# Redesigning a minibinder for a flavodoxin-like protein

The target, a flavodoxin-like domain-containing protein from a Candidatus Heimdallarchaeota archaeon: MSKAIVIYNSRSGNTKEVATKIAEGLGADLVSYKEIPDLKKYDLMVFGTWLIMSTISPAGKKFMKKLDSEAMKGKNVALFITAGSPDQSMKRKGTKILQKDIAFNRMVEILEAKGAKIVKERLTIVGAYKFLPWGSGSKYKGHPTDEELQHSIKFGESLKKKYLK

The starting minibinder, 63 residues long: EDEYLFAMEILLEDLKEENPRWGRRLERMIRRFKDEMRRDGRSELSEEAQREFQEFLEEIDRD

Computed backbone of the complex, before any changes:
């Protein structure tokens, strides 16, 4: 029987909420990046982190770089992020690229170096933080919405249908 | 308030735990940016400050 796991790095809880719903739809184990088990028994892994501008969080980067290459080799991996402005363009050597695409490219680079097979299905949820410490200021206050959480469940269900038996 | 400054303070909490050396650098950067905003009468980070923060993020990402 094929098994899946969702591994997340979260700061304000938004990424954890998204990860929880993905795991629900996928029927997967769910762990924090601080509690990663032996990954060899999993056939599908889902990794998620939050962004600061176009950059994955330092803890998110660190846990992905620490993954055991032997456990990752040839494994299907799906990715998700939470971000404040994932569709905002950045200029790189005269070419415009979205913040989310910069971040996903970085995650792909790290995980492919571990031998993972990154699947094309990805999830982006707006809202890296719930609240500012001083009151209002985030245009994404109230995220993730019920609709975004439902979308996360459906993302997990789609991965289950395609990659698990 | 400023969205990037808020993101910097959230990052600082992560760095204090994961990478104290980077955390101390970011804390000094935040204090300097706040002082600069106060002196200039600004409620948002300058473009120069935003570029400096982006460079800091790229430096951490390479490490």
């Amino acid at each position: 029987m094929s098994k899946a796991i969702v591994i997340y790095n979260s700061r304000s809880g938004n990424t954890k909420e998204v990860a929880t719903k993905i795991a629900e739809g996928l029927g997967a184990d769910l762990v924090s990046y601080k509690e990663i088990p032996d990954l060899k028994k999993y056939d599908l892994m889902v990794f998620g982190t939050w962004l600061i501008m176009s950059t994955i969080s330092p803890a998110g980067k660190k846990f992905m770089k620490k993954l055991d290459s032997e456990a990752m080799k040839g494994k299907n991996v799906a990715l998700f992020i939470t971000a404040g402005s994932p569709d905002q363009s950045m200029k790189r050597k005269g070419t415009k690229i979205l913040q989310k695409d910069i971040a996903f490219n970085r995650m792909v680079e790290i995980l492919e170096a571990k031998g993972a097979k990154i699947v094309k299905e990805r999830l982006t949820i707006v809202g890296a933080y719930k609240f500012l410490p001083w009151g209002s200021g985030s245009k994404y206050k109230g995220h993730p919405t019920d609709e975004e959480l439902q979308h996360s469940i459906k993302f997990g269900e789609s991965l289950k249908k395609k990659y698990l038996k | 308030e400023d969205e990037y400054l808020f993101a910097m303070e959230i990052l600082l909490e992560d760095l204090k735990e994961e990478n104290p050396r980077w955390g101390r650098r970011l804390e000094r950067m935040i204090r300097r940016f706040k002082d600069e905003m106060r002196r200039d009468g600004r409620s948002e980070l300058s473009e120069e400050a935003q570029r400096e923060f982006q460079e800091f993020l790229e430096e951490i990402d390479r490490d």

The target site combines nonpolar residues, including Trp50, Ile52, Met53, Pro58, Tyr129 and Trp134, with basic ones such as Arg11, Lys61, Lys62, Lys65, Arg92 and Arg106. Nothing here is measured: all structures and effects on binding are computed. Each design modifies the working design, the best so far. At first this is the starting sequence, which has no reliable modelled position on the target.

## F53I and L57Q

What happens when Phe53 and Leu57, in the binder's third helix, become isoleucine and glutamine?

Prediction: The pair is predicted to be deleterious. Neither version docks convincingly, so contacts cannot explain why. The starting sequence stays.

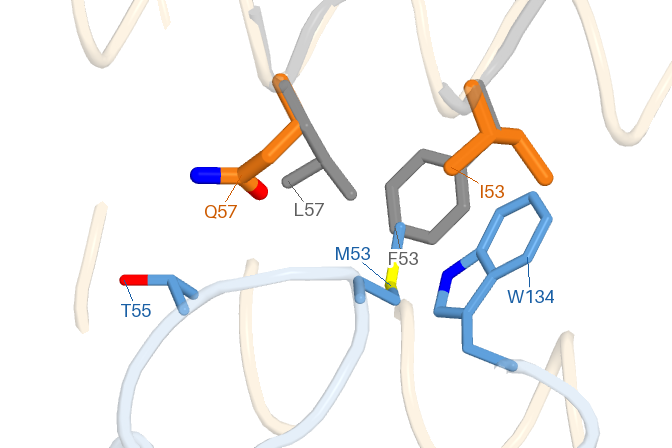
L57Q and F53I near target Met53, Thr55 and Trp134, with the old binder overlaid on the new pose, old side chains gray, new ones orange and target residues blue. Throughout, dashed lines are the polar contacts of just the one model drawn; only those that persist from model to model count as bonds in the text.

## F6V and L45T

Binder Phe6, in the first helix, and Leu45, in a loop, have no established partners. What if both shrink?

Prediction: Predicted affinity rises, and this becomes the working design. Val6 rests against target Tyr129, Leu132 and Trp134, while Thr45 makes no lasting contact. Valine may fit this nonpolar loop better, though either replacement could contribute.

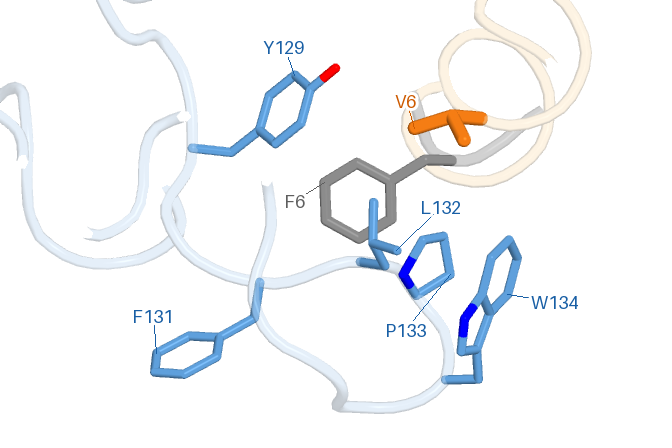
F6V beside target Tyr129, Leu132 and Trp134.

## I10V and E13A

In the first helix, Ile10 touches target Arg11, Trp50, Tyr129 and Pro133, while Glu13 meets Pro133 and forms a salt bridge with Arg11. What does trimming both do?

Prediction: The change is predicted to be neutral and is not kept. Val10 retains the nonpolar partners, Ala13 only grazes Arg11, and binder Asp63 loses a backbone hydrogen bond to target Lys65. The salt bridge seems dispensable here.

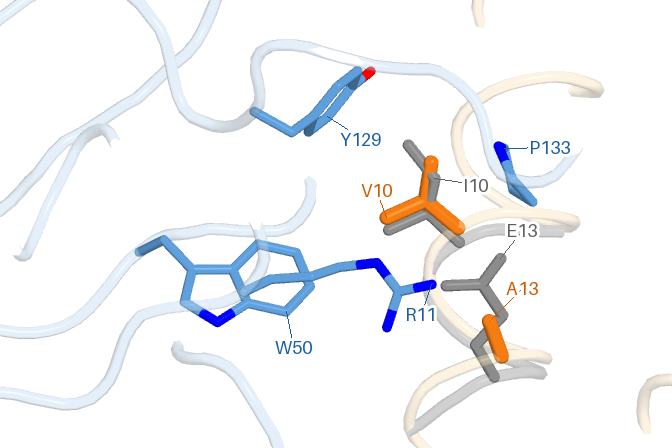
I10V and E13A with target Arg11, Trp50, Tyr129 and Pro133.

## Y4L, I10D, L15W and R62Y

Binder Tyr4 touches target Met53, Ile10 the Trp50 patch, and Leu15 target Pro58; third-helix Arg62 brushes target Arg106. How does replacing all four fare?

Prediction: It is predicted to be severely damaging and is dropped. No dependable binding arrangement remains. Burying aspartate among aromatic rings or crowding Pro58 with tryptophan could be responsible.

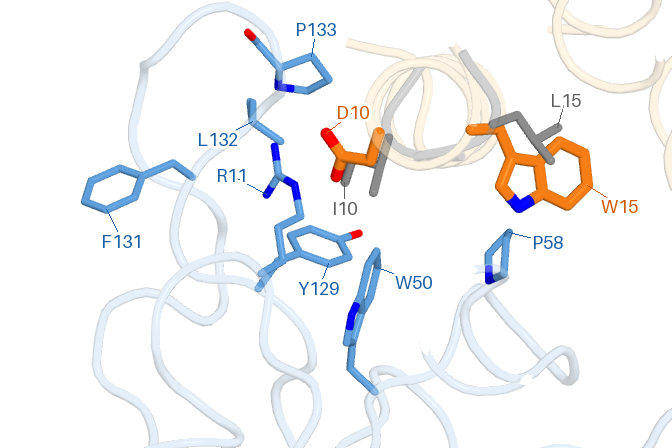
I10D and L15W on the earlier pose, near target Trp50, Pro58 and Tyr129.

## E3I, E9I, L57H and R62D

First-helix Glu3 grazes target Met53 and Ser85, and Glu9 touches target Pro133 and Trp134. Leu57 meets target Met53 and Thr55, while Arg62 skims target Arg106. What follows when these change together?

Prediction: Predicted affinity falls steeply, and the working design stands. The binder can no longer be placed reliably. Histidine may suit Met53 poorly, but no single cause can be identified.

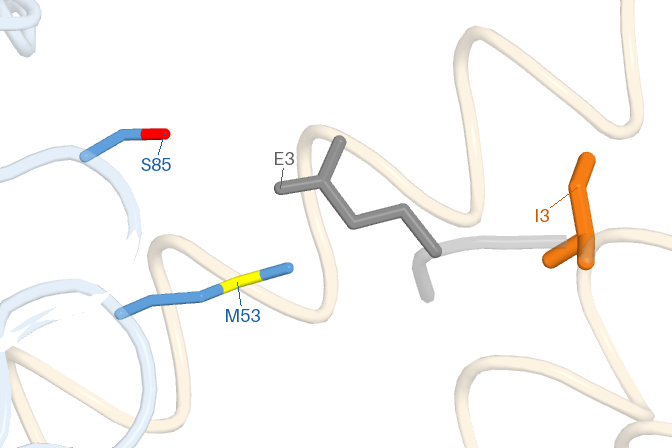
E3I on the earlier pose, near target Met53 and Ser85.

## V6A and L57P

Binder Val6 lies against target Tyr129, Leu132 and Trp134, and Leu57 against target Met53 and Thr55. What do alanine and proline do there?

Prediction: They are predicted to be strongly deleterious and are discarded. The modelled complex becomes uncertain. Proline, lacking a backbone amide hydrogen, probably disturbs the third helix, and alanine offers less packing surface.

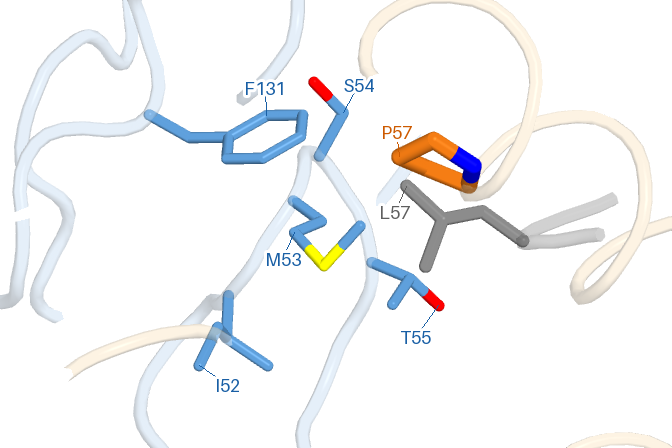
L57P near target Ile52, Met53 and Thr55.

## L5M and E48K

Neither first-helix Leu5 nor third-helix Glu48 consistently touches the target. Does replacing them matter?

Prediction: The pair is predicted to be tolerated, without being adopted. Binder Glu13 loses contact with target Pro133. Both new side chains stay outside the interface, which likely explains the lack of effect.

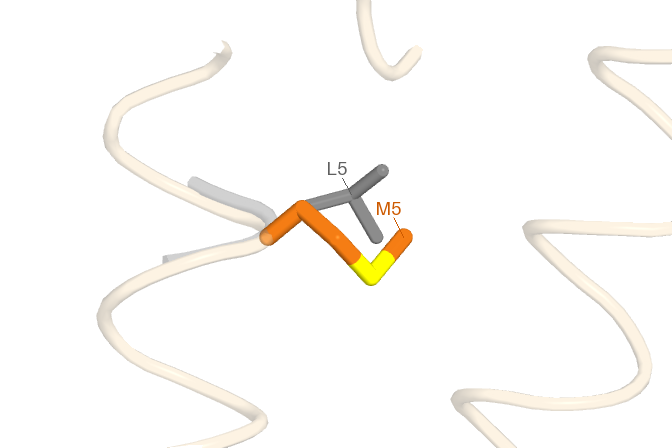
L5M, with no target residue close enough to draw.

## I60Y and D63L

Near the binder's end, Ile60 makes a backbone hydrogen bond to target Lys61, and terminal Asp63 makes them to target Lys61, Lys65 and Arg106. What do different side chains change?

Prediction: A large rise in predicted affinity makes this the working design. The backbone bonds persist, and Tyr60 now also lies against target Thr55, Pro58 and Lys61. Its broad ring plausibly covers surface that isoleucine misses, although Leu63 may share the credit.

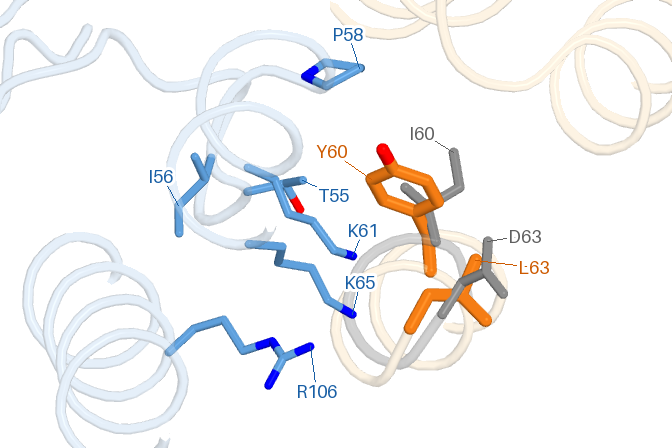
I60Y and D63L with target Thr55, Pro58, Lys61, Lys65 and Arg106.

## E1Q and V6F

Binder Glu1 has no regular partner, and Val6 touches target Tyr129, Leu132 and Trp134. What if phenylalanine returns, alongside an N-terminal glutamine?

Prediction: Predicted affinity falls, so neither is kept. Phe6 adds target Pro133, and binder Asp14 pairs with target Arg11. However, binder Ala7 loses target Met53, and binder Glu9 and Ile10 lose Pro133. The larger ring may displace its neighbours.

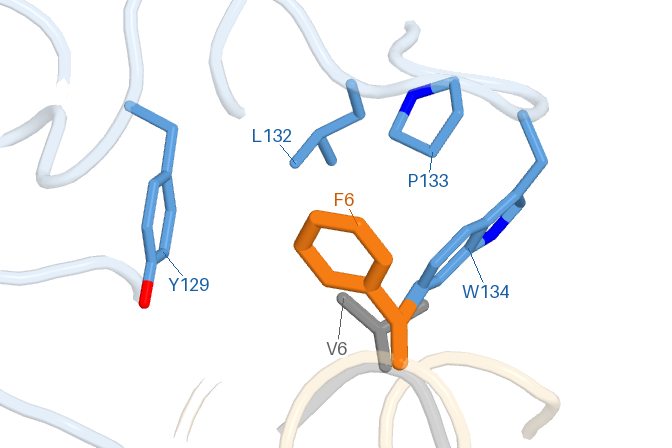
V6F beside target Tyr129, Leu132, Pro133 and Trp134.

## Y4K and E18D

Binder Tyr4 touches target Met53. Further along the first helix, Glu18 meets target Pro58 and Ala59 and forms a salt bridge with Lys62. How do lysine and aspartate compare?

Prediction: The pair is predicted to be highly damaging and is rejected. No credible docking remains. Lysine may be a poor partner for methionine on an already basic surface, and aspartate may fall short of Lys62.

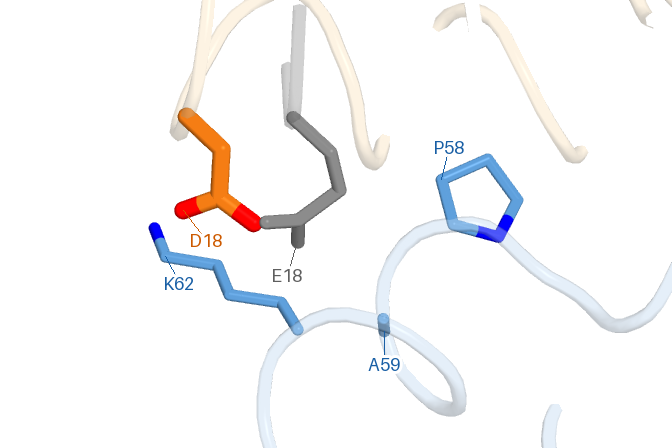
E18D near target Pro58, Ala59 and Lys62.

## A7F and F53I

Binder Ala7 and Phe53 reach target Met53 from different helices. What if the first grows and the second shrinks?

Prediction: Predicted affinity falls, leaving the working design unchanged. Phe7 meets target Ile52 and Tyr129 instead, and Ile53 disengages. Binder Ile10 gains target Ile52, but it and Glu9 lose target Pro133, while Val6 loses target Tyr129. Uncovering Met53 may be part of the cost.

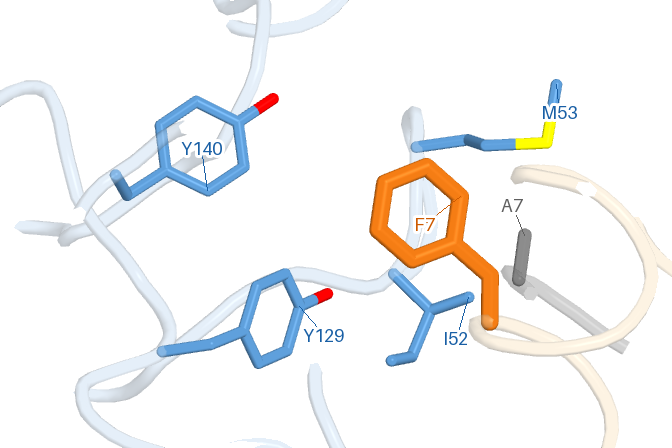
A7F among target Ile52, Met53 and Tyr129.

## E9L and E18N

Binder Glu9 touches target Pro133, and Glu18 engages target Pro58, Ala59 and Lys62. What comes of removing both charges?

Prediction: The pair is predicted to be beneficial and is carried forward. Asn18 keeps those partners without the salt bridge, while Leu9 has no stable contact. Binder Ile10 exchanges target Pro133 for Ile52, and Asp14 gains target Trp50; Val6 loses target Tyr129, and Ala7 target Met53. The helix may settle more favorably, but these mixed changes give no clear explanation.

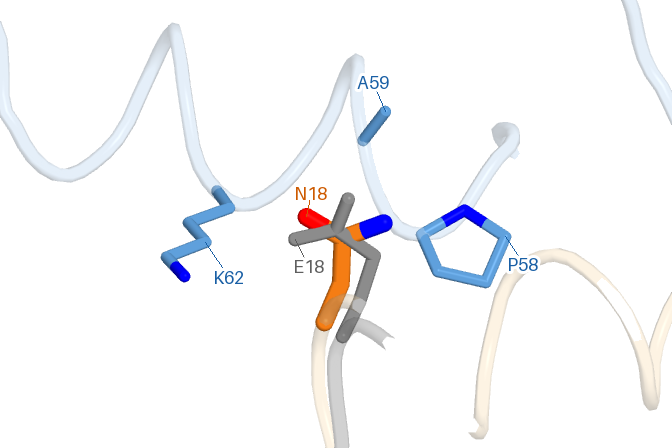
E18N beside target Pro58, Ala59 and Lys62.

## E3P and I10T

Binder Glu3 now lacks a steady partner, while Ile10 touches target Arg11, Trp50 and Ile52. How do proline and threonine fare?

Prediction: This design is predicted to be deleterious and is set aside. Thr10 loses Ile52, which binder Leu11 picks up, and binder Asp14 leaves Trp50. Reduced packing or an altered helix start could be responsible.

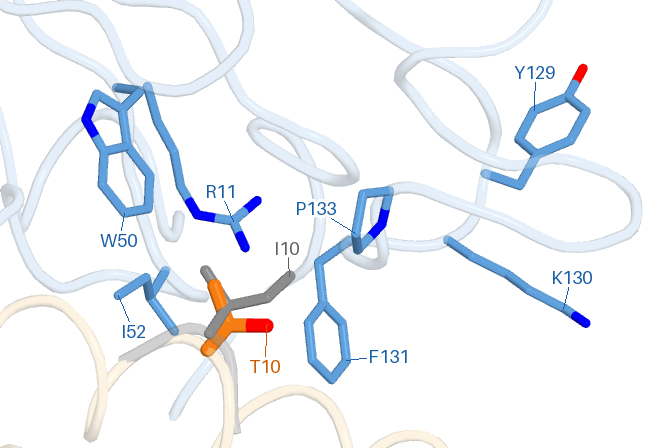
I10T near target Arg11, Trp50 and Ile52.

## N18Q, D35R, Y60L and L63D

Binder Asn18 and Tyr60 both touch the region around target Pro58, Leu63 bonds to basic target residues through backbone, and second-helix Asp35 has no regular partner. What is the combined effect of replacing them?

Prediction: Predicted affinity falls, and none is retained. Gln18 adds a backbone hydrogen bond to target Lys62, and binder Leu9, Leu11 and Glu58 gain target Trp134, Ile52 and Arg92, respectively. Yet Leu60 keeps only its backbone bond, and losing the tyrosine's packing may outweigh those gains.

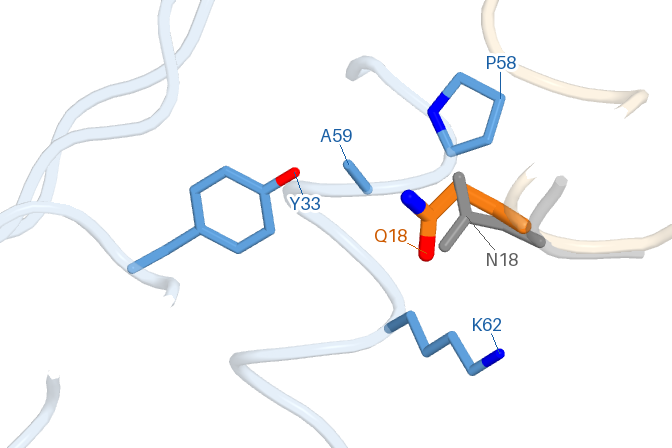
N18Q with target Pro58, Ala59 and Lys62.

## I10T, D14E, E27A and L63Y

Binder Ile10 touches target Arg11, Trp50 and Ile52; Asp14 meets target Trp50, Pro58 and the Ala59 backbone. Leu63 bonds to target Lys61, Lys65 and Arg106, while second-helix Glu27 makes no lasting contact. What happens when all four change?

Prediction: The set is predicted to be advantageous and becomes the working design. Glu14 trades the Ala59 bond for a salt bridge with Arg11, Thr10 sits against target Trp50, Ile52 and Tyr129, and Tyr63 loses the Lys61 bond. Binder Ala7, Leu9 and Leu11 gain nonpolar contacts, while Asn18, Leu57 and Asp61 shed some packing. Glutamate's longer reach may help. Since I10T also appears in a deleterious pair, it cannot be credited alone.

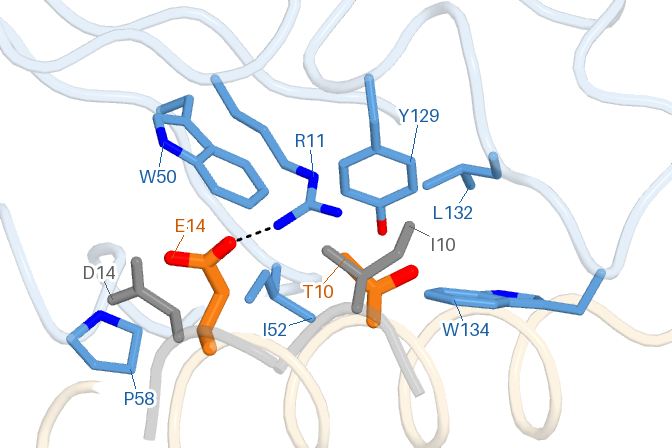
I10T and D14E with target Arg11, Trp50, Ile52, Pro58 and Tyr129.

## E13Q and L57Q

Binder Glu13 pairs with target Arg11 and touches Trp134, while Leu57 rests on target Met53. What does glutamine do at both positions?

Prediction: Predicted affinity is about level, so the working design stays. Gln13 only brushes target Arg11 and Leu132, but Gln57 hydrogen-bonds to target Thr55 and the Ile52 backbone, and binder Asp61 regains packing against Thr55. Gains and losses may cancel.

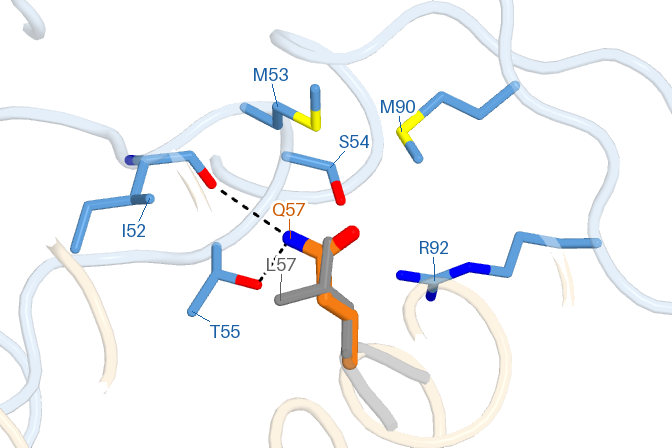
L57Q near target Ile52, Met53 and Thr55.

## E13T and L57G

With binder Glu13 still against target Arg11 and Trp134, and Leu57 against target Met53, what about threonine and glycine?

Prediction: Predicted affinity falls sharply, and both are discarded. The binder has no trustworthy placement. Glycine is the likelier cause, since it removes the side chain and destabilizes helices, whereas other designs tolerate losing Glu13.

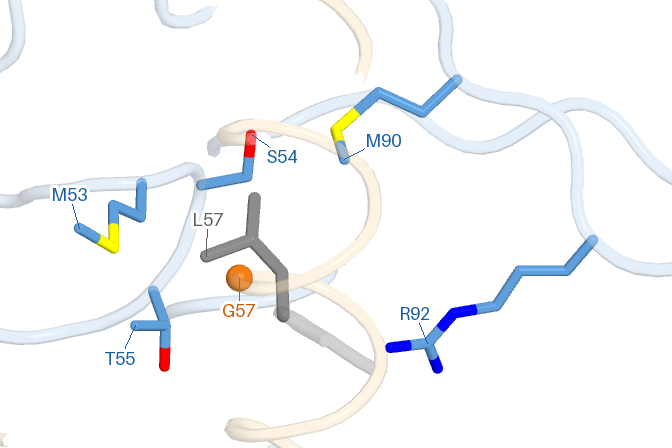
L57G near target Met53, Thr55 and Met90.

## What the target wants from a binder

The best design is the one made by I10T, D14E, E27A and L63Y, which also inherits F6V, E9L, E18N, L45T and I60Y. Its modelled interface is confident, and its predicted affinity is far above the start's.

Its sequence: EDEYLVAMLTLLEELKENNPRWGRRLARMIRRFKDEMRRDGRSETSEEAQREFQEFLEEYDRY

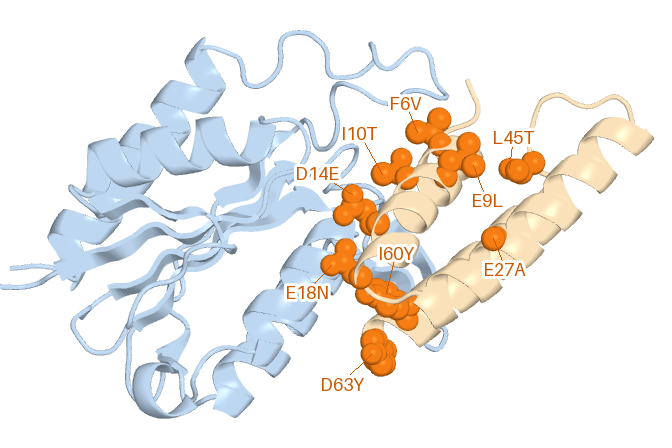
The final complex, with the target pale blue, the binder pale orange and side chains that differ from the start as orange spheres.

The predictions favor an interface carried by the binder's first and third helices. In the first, Tyr4 and a small Ala7 cover target Met53, Leu9 meets target Trp134, and a compact, uncharged residue at position 10 fits against target Trp50, Ile52 and Tyr129. Binder Leu11, Leu15 and Asn18 gather around target Pro58. Glutamates at 13 and 14 complement target Arg11, though the one at 13 appears replaceable. Valine seems preferable to phenylalanine at 6, despite having no steady contact in the final complex.

In the third helix, the predictions favor tyrosine at 60, against target Thr55, Pro58 and Lys61, and leucine at 57, where glutamine is tolerated in one setting. Binder Asp61 pairs with target Arg92, and the terminal residue bonds through backbone to target Lys65 and Arg106 with varied side chains.

They disfavor bulky rings at binder positions 6 and 7, lysine at 4, aspartate at 10, and proline or glycine at 57. Each of these comes with other replacements, so the individual warnings remain inferences.